Q: My target is a bacterial ester cyclase: MSEAELRDFFQRYIDALNAHAFHRMTEFVHDELVMNGDPVTRKDIIAAMEGHTDAVPDFTWRVKDLAVDGDRVAARLFNRGTPAKEWFGVLPTGATIEYAEYAFHKVRDGRFYEMNYLIDTQAVERQLAV

My starting binder is a nanobody, numbered sequentially along its chain: QVQLQESGGGLVQAGGSLRLSCTTSGFIDSIFAISWFRQAPGEEREFVGAIWRLTGKTDYADSVKGRFTISRDNAKNTFYLQMNSLKTEDTAVYYCAKPLDPGTDVRSGRGKYWGQGTQVTVSS

Co-folded model of the target and the binder:
């Protein structure tokens, strides 16, 4: 996959996330992959994403920076949402939460086979008043 | 190879107590919560309780509320399930699990990475 193709692939992945069309992960992740060091399945990831947007129905991911090197994508994301259900163990306050996410993912055969991410949990905690 | 490893299972008489441990390896910052589930032979996995790592908030199934306590030791990357007043119906393989996403429902058996389990047997 060329650099331009991988940038397009990542943008299409984020577009699918923002559409909350998580069934489309068949286009972007392998059946089995490693996430943050844990062997997981696509089915597990879809279920996690569905739970996330069930709790935060207006959740969005926005790409702030994107770098590509070979089979690797590094991204800085700006995430935003207003929890409607318990999220991080905190009942909704009506507050909109914003935080950075950093991702470093690897592609093989046109799909992610390794995904690594961290989020700014301190920013989340401050905004949830916890 | 981030792993969840349960330990502390065994045989105990009804009315007794047992403490299970769930030890995590790798980056603790990627662990938002730990859920405990159990599975008796021929049954589906059943939610027991959960703890959010950062706040320490806990949640329990009605069947164990008041008898089981979940706690954490962040310095040791370890979560505990203290089981008191054990009953024969508590006999099961106990699993710890972590959500793959910070918004994952801790009560759900979906969207999680699982440990290998530890057997708890409560004799009458």
């Amino acid at each position: 996959m060329s650099e331009a193709e991988l940038r397009d692939f990542f943008q299409r992945y984020i577009d699918a996330l923002n559409a909350h069309a998580f069934h489309r992960m068949t286009e972007f992740v392998h059946d089995e992959l490693v996430m943050n060091g844990d062997p997981v399945t696509r089915k597990d990831i879809i279920a996690a994403m569905e739970g996330h947007t069930d709790a935060v129905p207006d959740f969005t991911w926005r790409v702030k920076d994107l770098a590509v090197d070979g089979d690797r994508v590094a991204a800085r994301l700006f995430n935003r949402g207003t929890p409607a259900k318990e999220w991080f163990g905190v009942l909704p306050t009506g507050a909109t939460i914003e935080y950075a996410e950093y991702a470093f993912h690897k592609v093989r055969d046109g799909r992610f086979y390794e995904m690594n991410y961290l989020i700014d949990t301190q920013a989340v905690e401050r905004q949830l008043a916890v | 190879q981030v792993q969840l490893q349960e330990s502390g299972g065994g045989l105990v008489q009804a009315g007794g107590s047992l403490r299970l441990s769930c030890t995590t390896s790798g980056f603790i910052d990627s662990i938002f919560a730990i859920s405990w589930f159990r599975q008796a032979p021929g049954e589906e996995r059943e939610f027991v309780g959960a703890i959010w790592r950062l706040t320490g908030k806990t949640d329990y199934a009605d069947s164990v509320k008041g008898r089981f306590t979940i706690s954490r030791d962040n310095a040791k990357n370890t979560f505990y399930l203290q089981m008191n007043s054990l009953k024969t119906e508590d006999t099961a393989v106990y699993y710890c699990a972590k959500p793959l996403d910070p918004g994952t429902d801790v009560r759900s058996g979906r969207g999680k990475y699982w440990g290998q389990g530890t057997q708890v047997t409560v004799s009458s």

Where does it sit?

A: Across target helices around Asp44 to His52, strands carrying Asp38 and Tyr117, and a loop around Phe88. All structures and binding effects here come from computation rather than measurement.

Q: In CDR3, Lys98 forms a salt bridge with target Asp38, Pro102 rests against target Phe88 and Ile119, and Thr104 grazes target Ala48. What is asparagine in place of Lys98, with valine at both other positions, likely to do to binding?

A: Likely diminish it greatly. The mutant has no reliable pose. Losing the salt bridge or the rigid proline could be responsible.

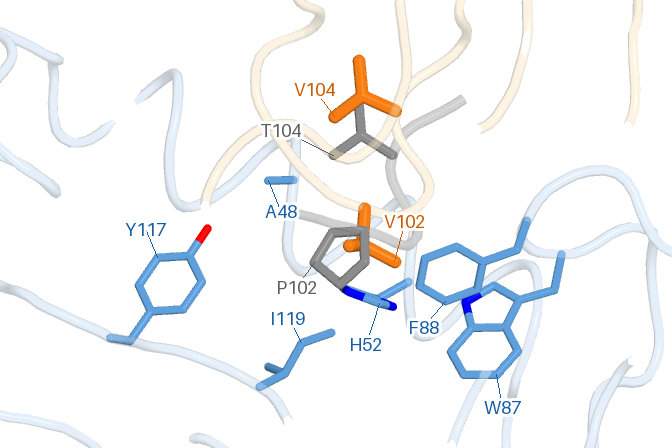
Valine in place of Pro102 and Thr104, near target Ala48, Phe88 and Ile119, with old side chains gray, new ones orange and target residues blue. Here and below, any dashes link polar atoms that lie close in one sampled model; some don't hold up in repeat predictions, and the text doesn't count them.

Q: Binder Leu100 lies against target Val40 and Asp44, its backbone hydrogen-bonded to target Tyr117. Can I order asparagine there, plus glutamine in place of the salt-bridging Lys98, without worrying about losing binding?

A: No, binding likely drops sharply, and no convincing complex emerges. Neutral amides probably replace neither the charge nor the hydrophobic packing.

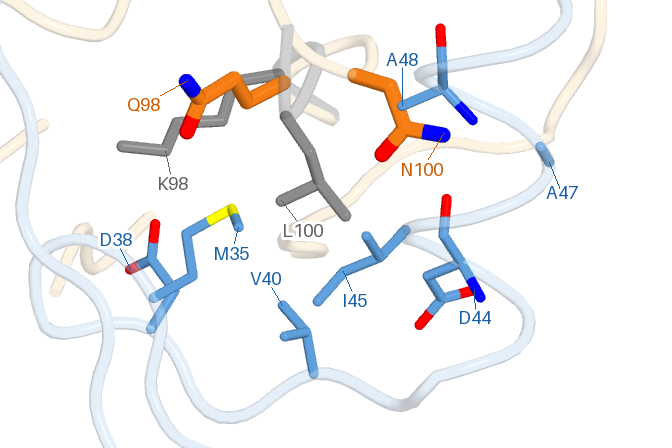
Asparagine in place of Leu100 and glutamine in place of Lys98, overlaid on the earlier pose near target Asp38, Val40 and Asp44.

Q: Phe32 in CDR1 contacts target Phe88 and Ile119, while Gly103 in CDR3 skims target Gly51, His52, Ala55 and Trp87. Would histidine in place of Phe32 and tyrosine in place of Gly103 give me a better binder?

A: No, a much worse one is predicted, with its placement uncertain. Histidine may be too polar for that patch, or tyrosine too bulky.

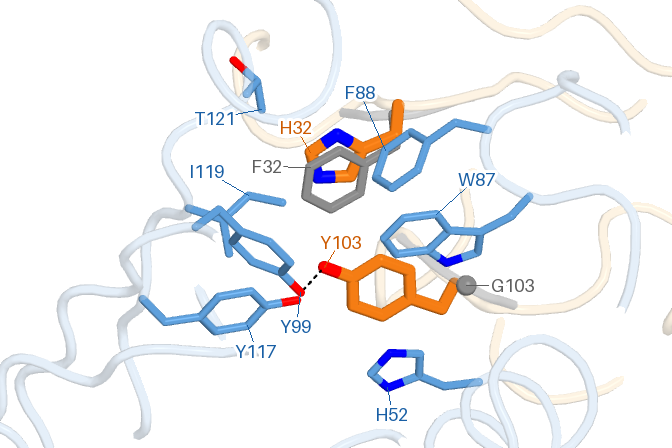
Tyrosine in place of Gly103 and histidine in place of Phe32, near target His52, Trp87 and Phe88.

Q: In CDR2, Leu54 meets target Thr121 and Glu125, and Thr55 meets target Val130. In CDR3, Tyr113 covers target Asp38 and Pro39. Evaluate lysine, leucine and histidine in their respective places against the running best.

A: The mutant probably matches it, so the starting design stays. Lys54 pairs with target Glu125 and Leu55 adds target Gly89, but His113 loses target Pro39 and binder Lys98 loses its salt bridge. Gains and losses may cancel.

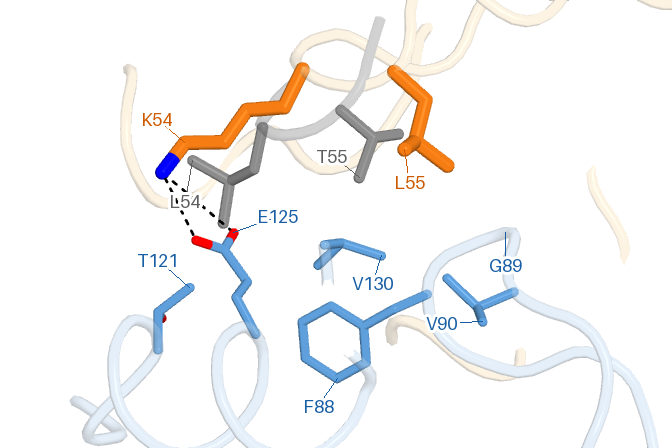
Leucine in place of Thr55 and lysine in place of Leu54, near target Gly89, Glu125 and Val130.

Q: Binder Asp101 touches target Ala48 and hydrogen-bonds to target His52, while binder Gly111 brushes that helix. Say whether serine in place of Asp101, asparagine in place of Gly111 and alanine in place of Leu54, beside target Glu125, hurt or help.

A: They are predicted to hurt badly. With no dependable pose, contacts cannot explain why.

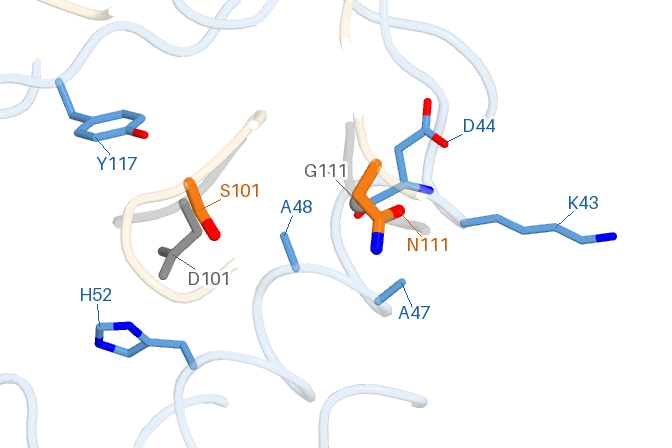
Serine in place of Asp101 and asparagine in place of Gly111, near target Asp44, Ala48 and His52.

Q: Tell me whether binding changes with alanine in place of Asp101, the partner of target His52, and serine in place of Thr104, which grazes target Ala48.

A: It seems to: predicted binding improves, and this mutant becomes the running best. Ala101 keeps target Ala48 but gives up the hydrogen bond, and Ser104 makes no lasting contact. Binder Pro102, Phe27 and Phe32 gain packing against target His52, Leu118 and Tyr117, respectively. Removing a charge that is costly to bury may help, though neither edit is tested alone.

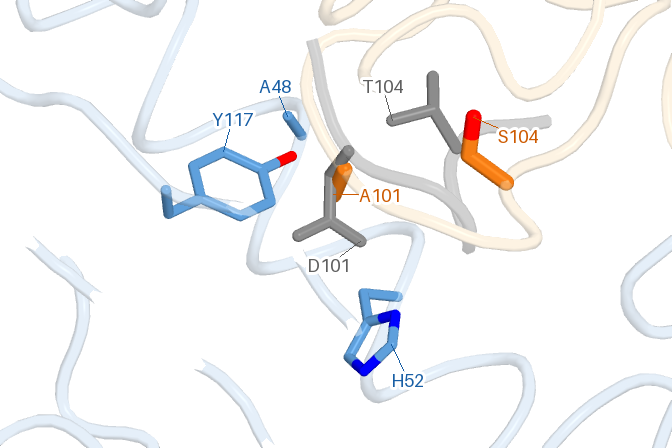
Alanine in place of Asp101 and serine in place of Thr104, near target Ala48, His52 and Tyr117.

Q: Lys57 in CDR2 forms a salt bridge with target Glu86, while binder Leu100 and Ala101 lean on the helix at target Asp44 and Ala48. What are histidine, methionine and tyrosine in their respective places likely to do to binding?

A: Likely diminish it. Tyr101 reaches target Trp61 and Glu101 with hydrogen bonds, but His57 lacks the salt bridge and Met100 loses target Asp44. The new bonds apparently fail to repay the losses.

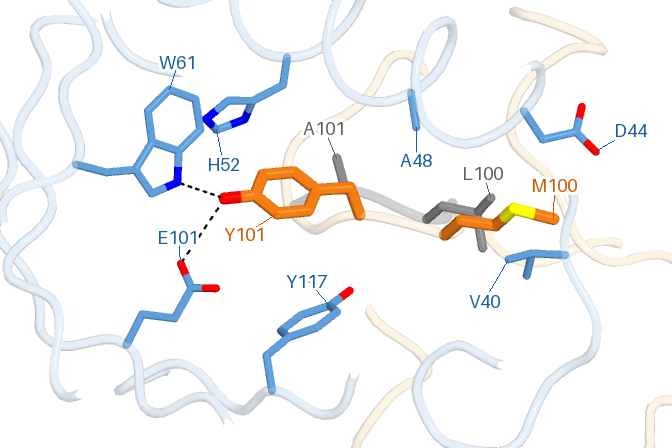
Tyrosine in place of Ala101 and methionine in place of Leu100, near target Val40, His52 and Trp61.

Q: Binder Phe27 touches target Leu118, Gly111 skims the target helix, and Tyr113 covers target Asp38 and Pro39. Can I order methionine, valine and arginine in their respective places without losing binding?

A: No, binding likely drops steeply. Met27 moves to target Asn36, Val111 has no stable partner, and Arg113 pairs with target Asp38. Binder residues 100 to 102 each lose a contact, suggesting that CDR3 sits less snugly.

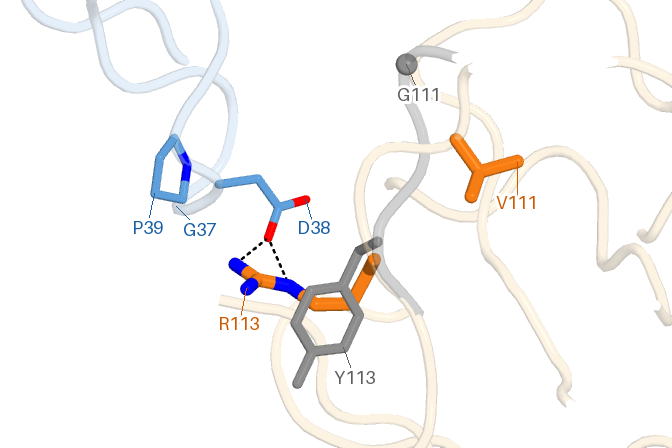
Arginine in place of Tyr113 and valine in place of Gly111, near target Asp38 and Pro39, with the old binder overlaid on the new pose.

Q: Would I get a better binder with aspartate in place of Gly103, which brushes target Ala55 and Trp87, and phenylalanine in place of Tyr113, over target Asp38 and Pro39?

A: No, a far worse one is expected, with no trustworthy pose. A charge crowded against nonpolar residues is a plausible cause, though the missing tyrosine hydroxyl may matter too.

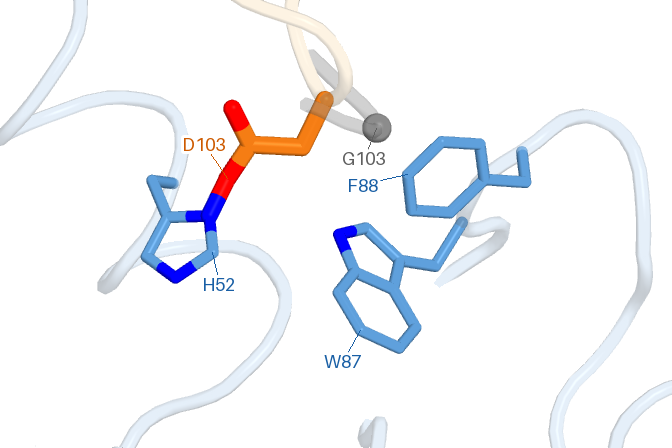
Aspartate in place of Gly103, near target His52, Trp87 and Phe88.

Q: Binder Leu54 now rests on target Phe88, while Lys57 and Arg110 pair with target Glu86 and Glu50. Evaluate aspartate, glutamine and glycine in their respective places.

A: The mutant probably underperforms the running best by a wide margin. Both salt bridges vanish, and Asp54 lies close to target Glu125. A more negative binder presumably suits these acidic patches poorly.

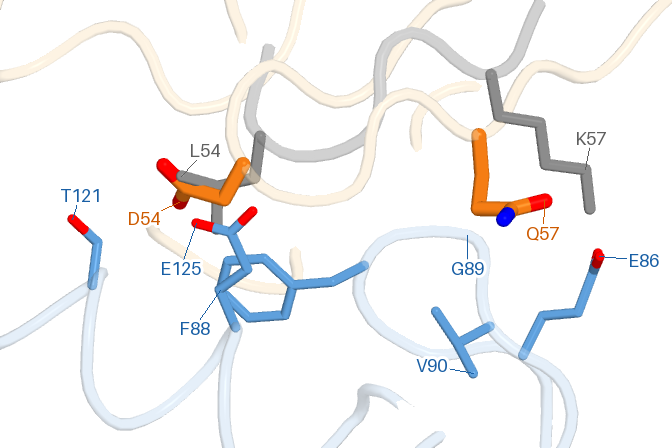
Aspartate in place of Leu54 and glutamine in place of Lys57, near target Glu86, Phe88 and Glu125.

Q: Binder Asp29 just reaches target Leu118, Leu100 contacts target Val40, Asp44 and Tyr117, and Ala101 contacts target Ala48. Do glutamate, asparagine and glycine in their respective places hurt or help?

A: They hurt predicted binding greatly. Glu29 settles against target Leu118, but Asn100 and Gly101 make only glancing contacts. Lost nonpolar packing and a looser loop may be to blame.

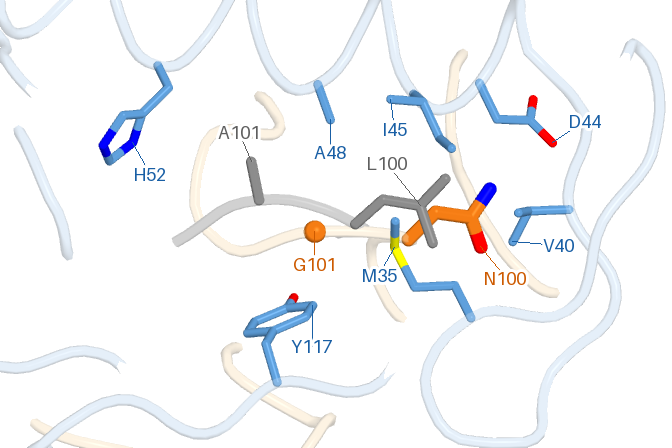
Asparagine in place of Leu100 and glycine in place of Ala101, near target Val40, Ala48 and Tyr117.

Q: Binder Ser30 grazes target Asn36, Ser104 has no steady partner, and Arg110 contacts target Ala47 and Glu50. Tell me whether asparagine, valine and lysine in their respective places affect binding.

A: They seem to: computed binding improves, making this the running best. Asn30 hydrogen-bonds to the backbone of target Tyr117, and Val104 nestles against target Ala48. Binder Asp29 and Pro102 gain packing on target Leu118 and Trp87. Together these gains may outweigh the salt bridge to target Glu50, which Lys110 does not keep.

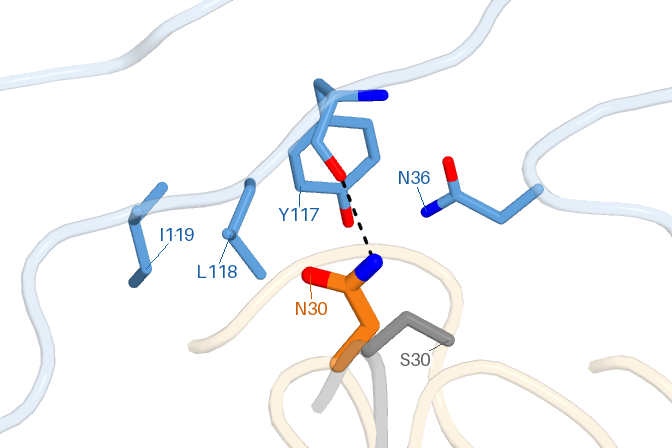
Asparagine in place of Ser30, near target Asn36, Tyr117 and Leu118.

Q: Binder Pro102 now sits among target His52, Trp87 and Phe88, Gly103 bonds through its backbone to that histidine, and Gly111 skims the target helix. What are serine, leucine and alanine in their respective places likely to do to binding?

A: Likely diminish it severely. The pose shifts, with Leu103 contacting target His52 and Phe88 while Ser102 and Ala111 hold nothing steadily. Binder Lys57 also loses its salt bridge. The proline and glycine probably give the loop a shape that fits this aromatic cluster.

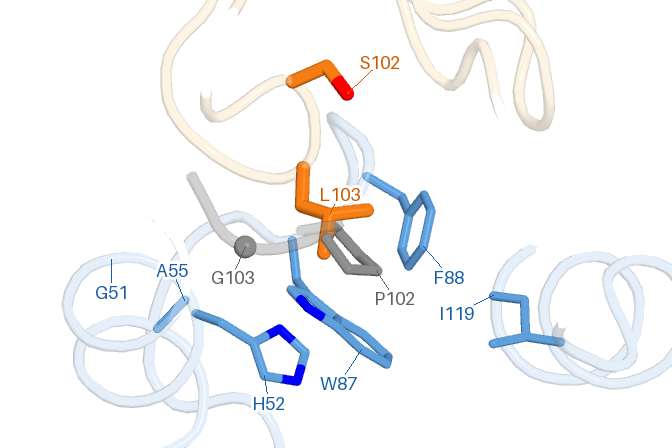
Leucine in place of Gly103 and serine in place of Pro102, near target His52, Trp87 and Phe88.

Q: Binder Lys57 pairs with target Glu86, Gly103 bonds to target His52, and Lys112 lightly touches target Asp44. Can I safely order asparagine, isoleucine and arginine in their respective places?

A: No, binding likely falls a long way. Asn57 trades the salt bridge for a hydrogen bond to the backbone of target Gly89, and Arg112 finds no lasting partner. Ile103 presses against target His52, Val56 and Trp87 but loses the backbone bond. Extra bulk seems a poor substitute for those specific interactions.

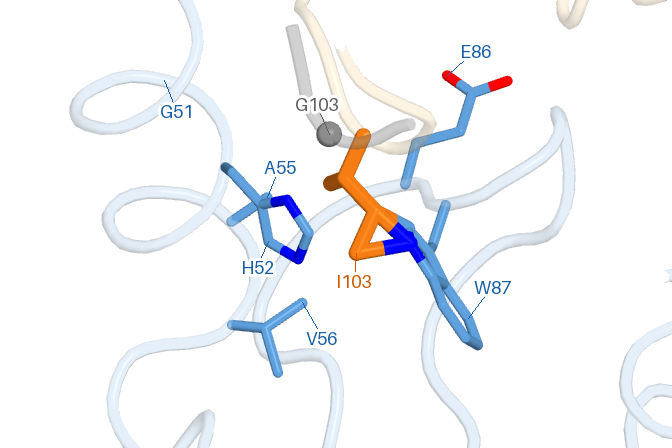
Isoleucine in place of Gly103, near target His52, Val56 and Trp87.

Q: Would tyrosine in place of Lys98, the partner of target Asp38, and glycine in place of Leu100, against target Val40 and Asp44, give me a better binder?

A: No, a much worse one is predicted. Neither new residue keeps a stable contact, and binder Gly103 loses its hydrogen bond. The original pair may anchor CDR3.

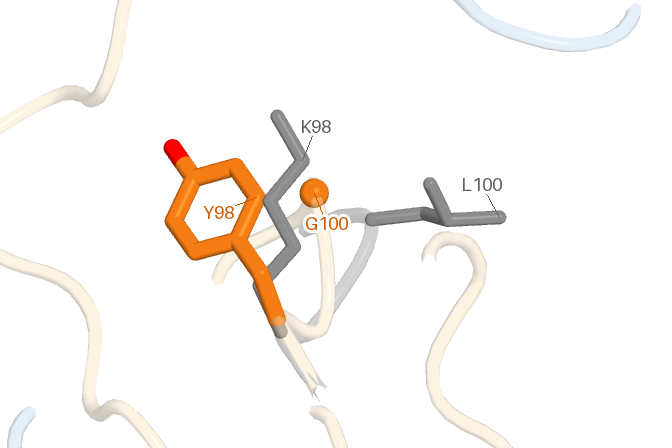
Glycine in place of Leu100 and tyrosine in place of Lys98, with the old binder overlaid on the new pose.

Q: Which design is best overall?

A: The one carrying Asn30, Ala101, Val104 and Lys110, predicted to bind far better than the start through a confidently modelled interface: QVQLQESGGGLVQAGGSLRLSCTTSGFIDNIFAISWFRQAPGEEREFVGAIWRLTGKTDYADSVKGRFTISRDNAKNTFYLQMNSLKTEDTAVYYCAKPLAPGVDVRSGKGKYWGQGTQVTVSS

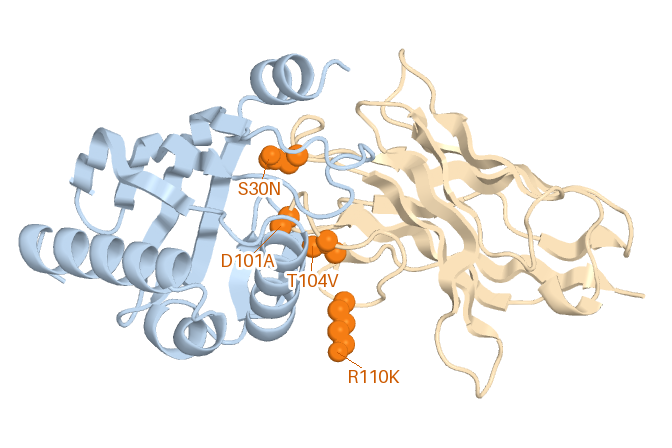
The whole final complex, with the target pale blue, the binder pale orange and side chains that differ from the start as orange spheres.

Q: What does this target want from a binder?

A: The predictions favor a compact, nonpolar CDR3 stretch: Leu100 against target Val40, Ala101 and Val104 against target Ala48, and Pro102 with Gly103 at the target's aromatic cluster. Around it, they favor positive Lys57 and Lys98 facing target Glu86 and Asp38, aromatic Phe32 and Trp52 against target Phe88, Tyr113 over target Pro39, and a hydrogen-bonding side chain at binder position 30.

They disfavor any side chain tried at binder position 103, asparagine or glycine at 100, losing either salt-bridging lysine, and negative charge beside target Glu125. Since every mutant combines edits, each single-position preference remains an inference.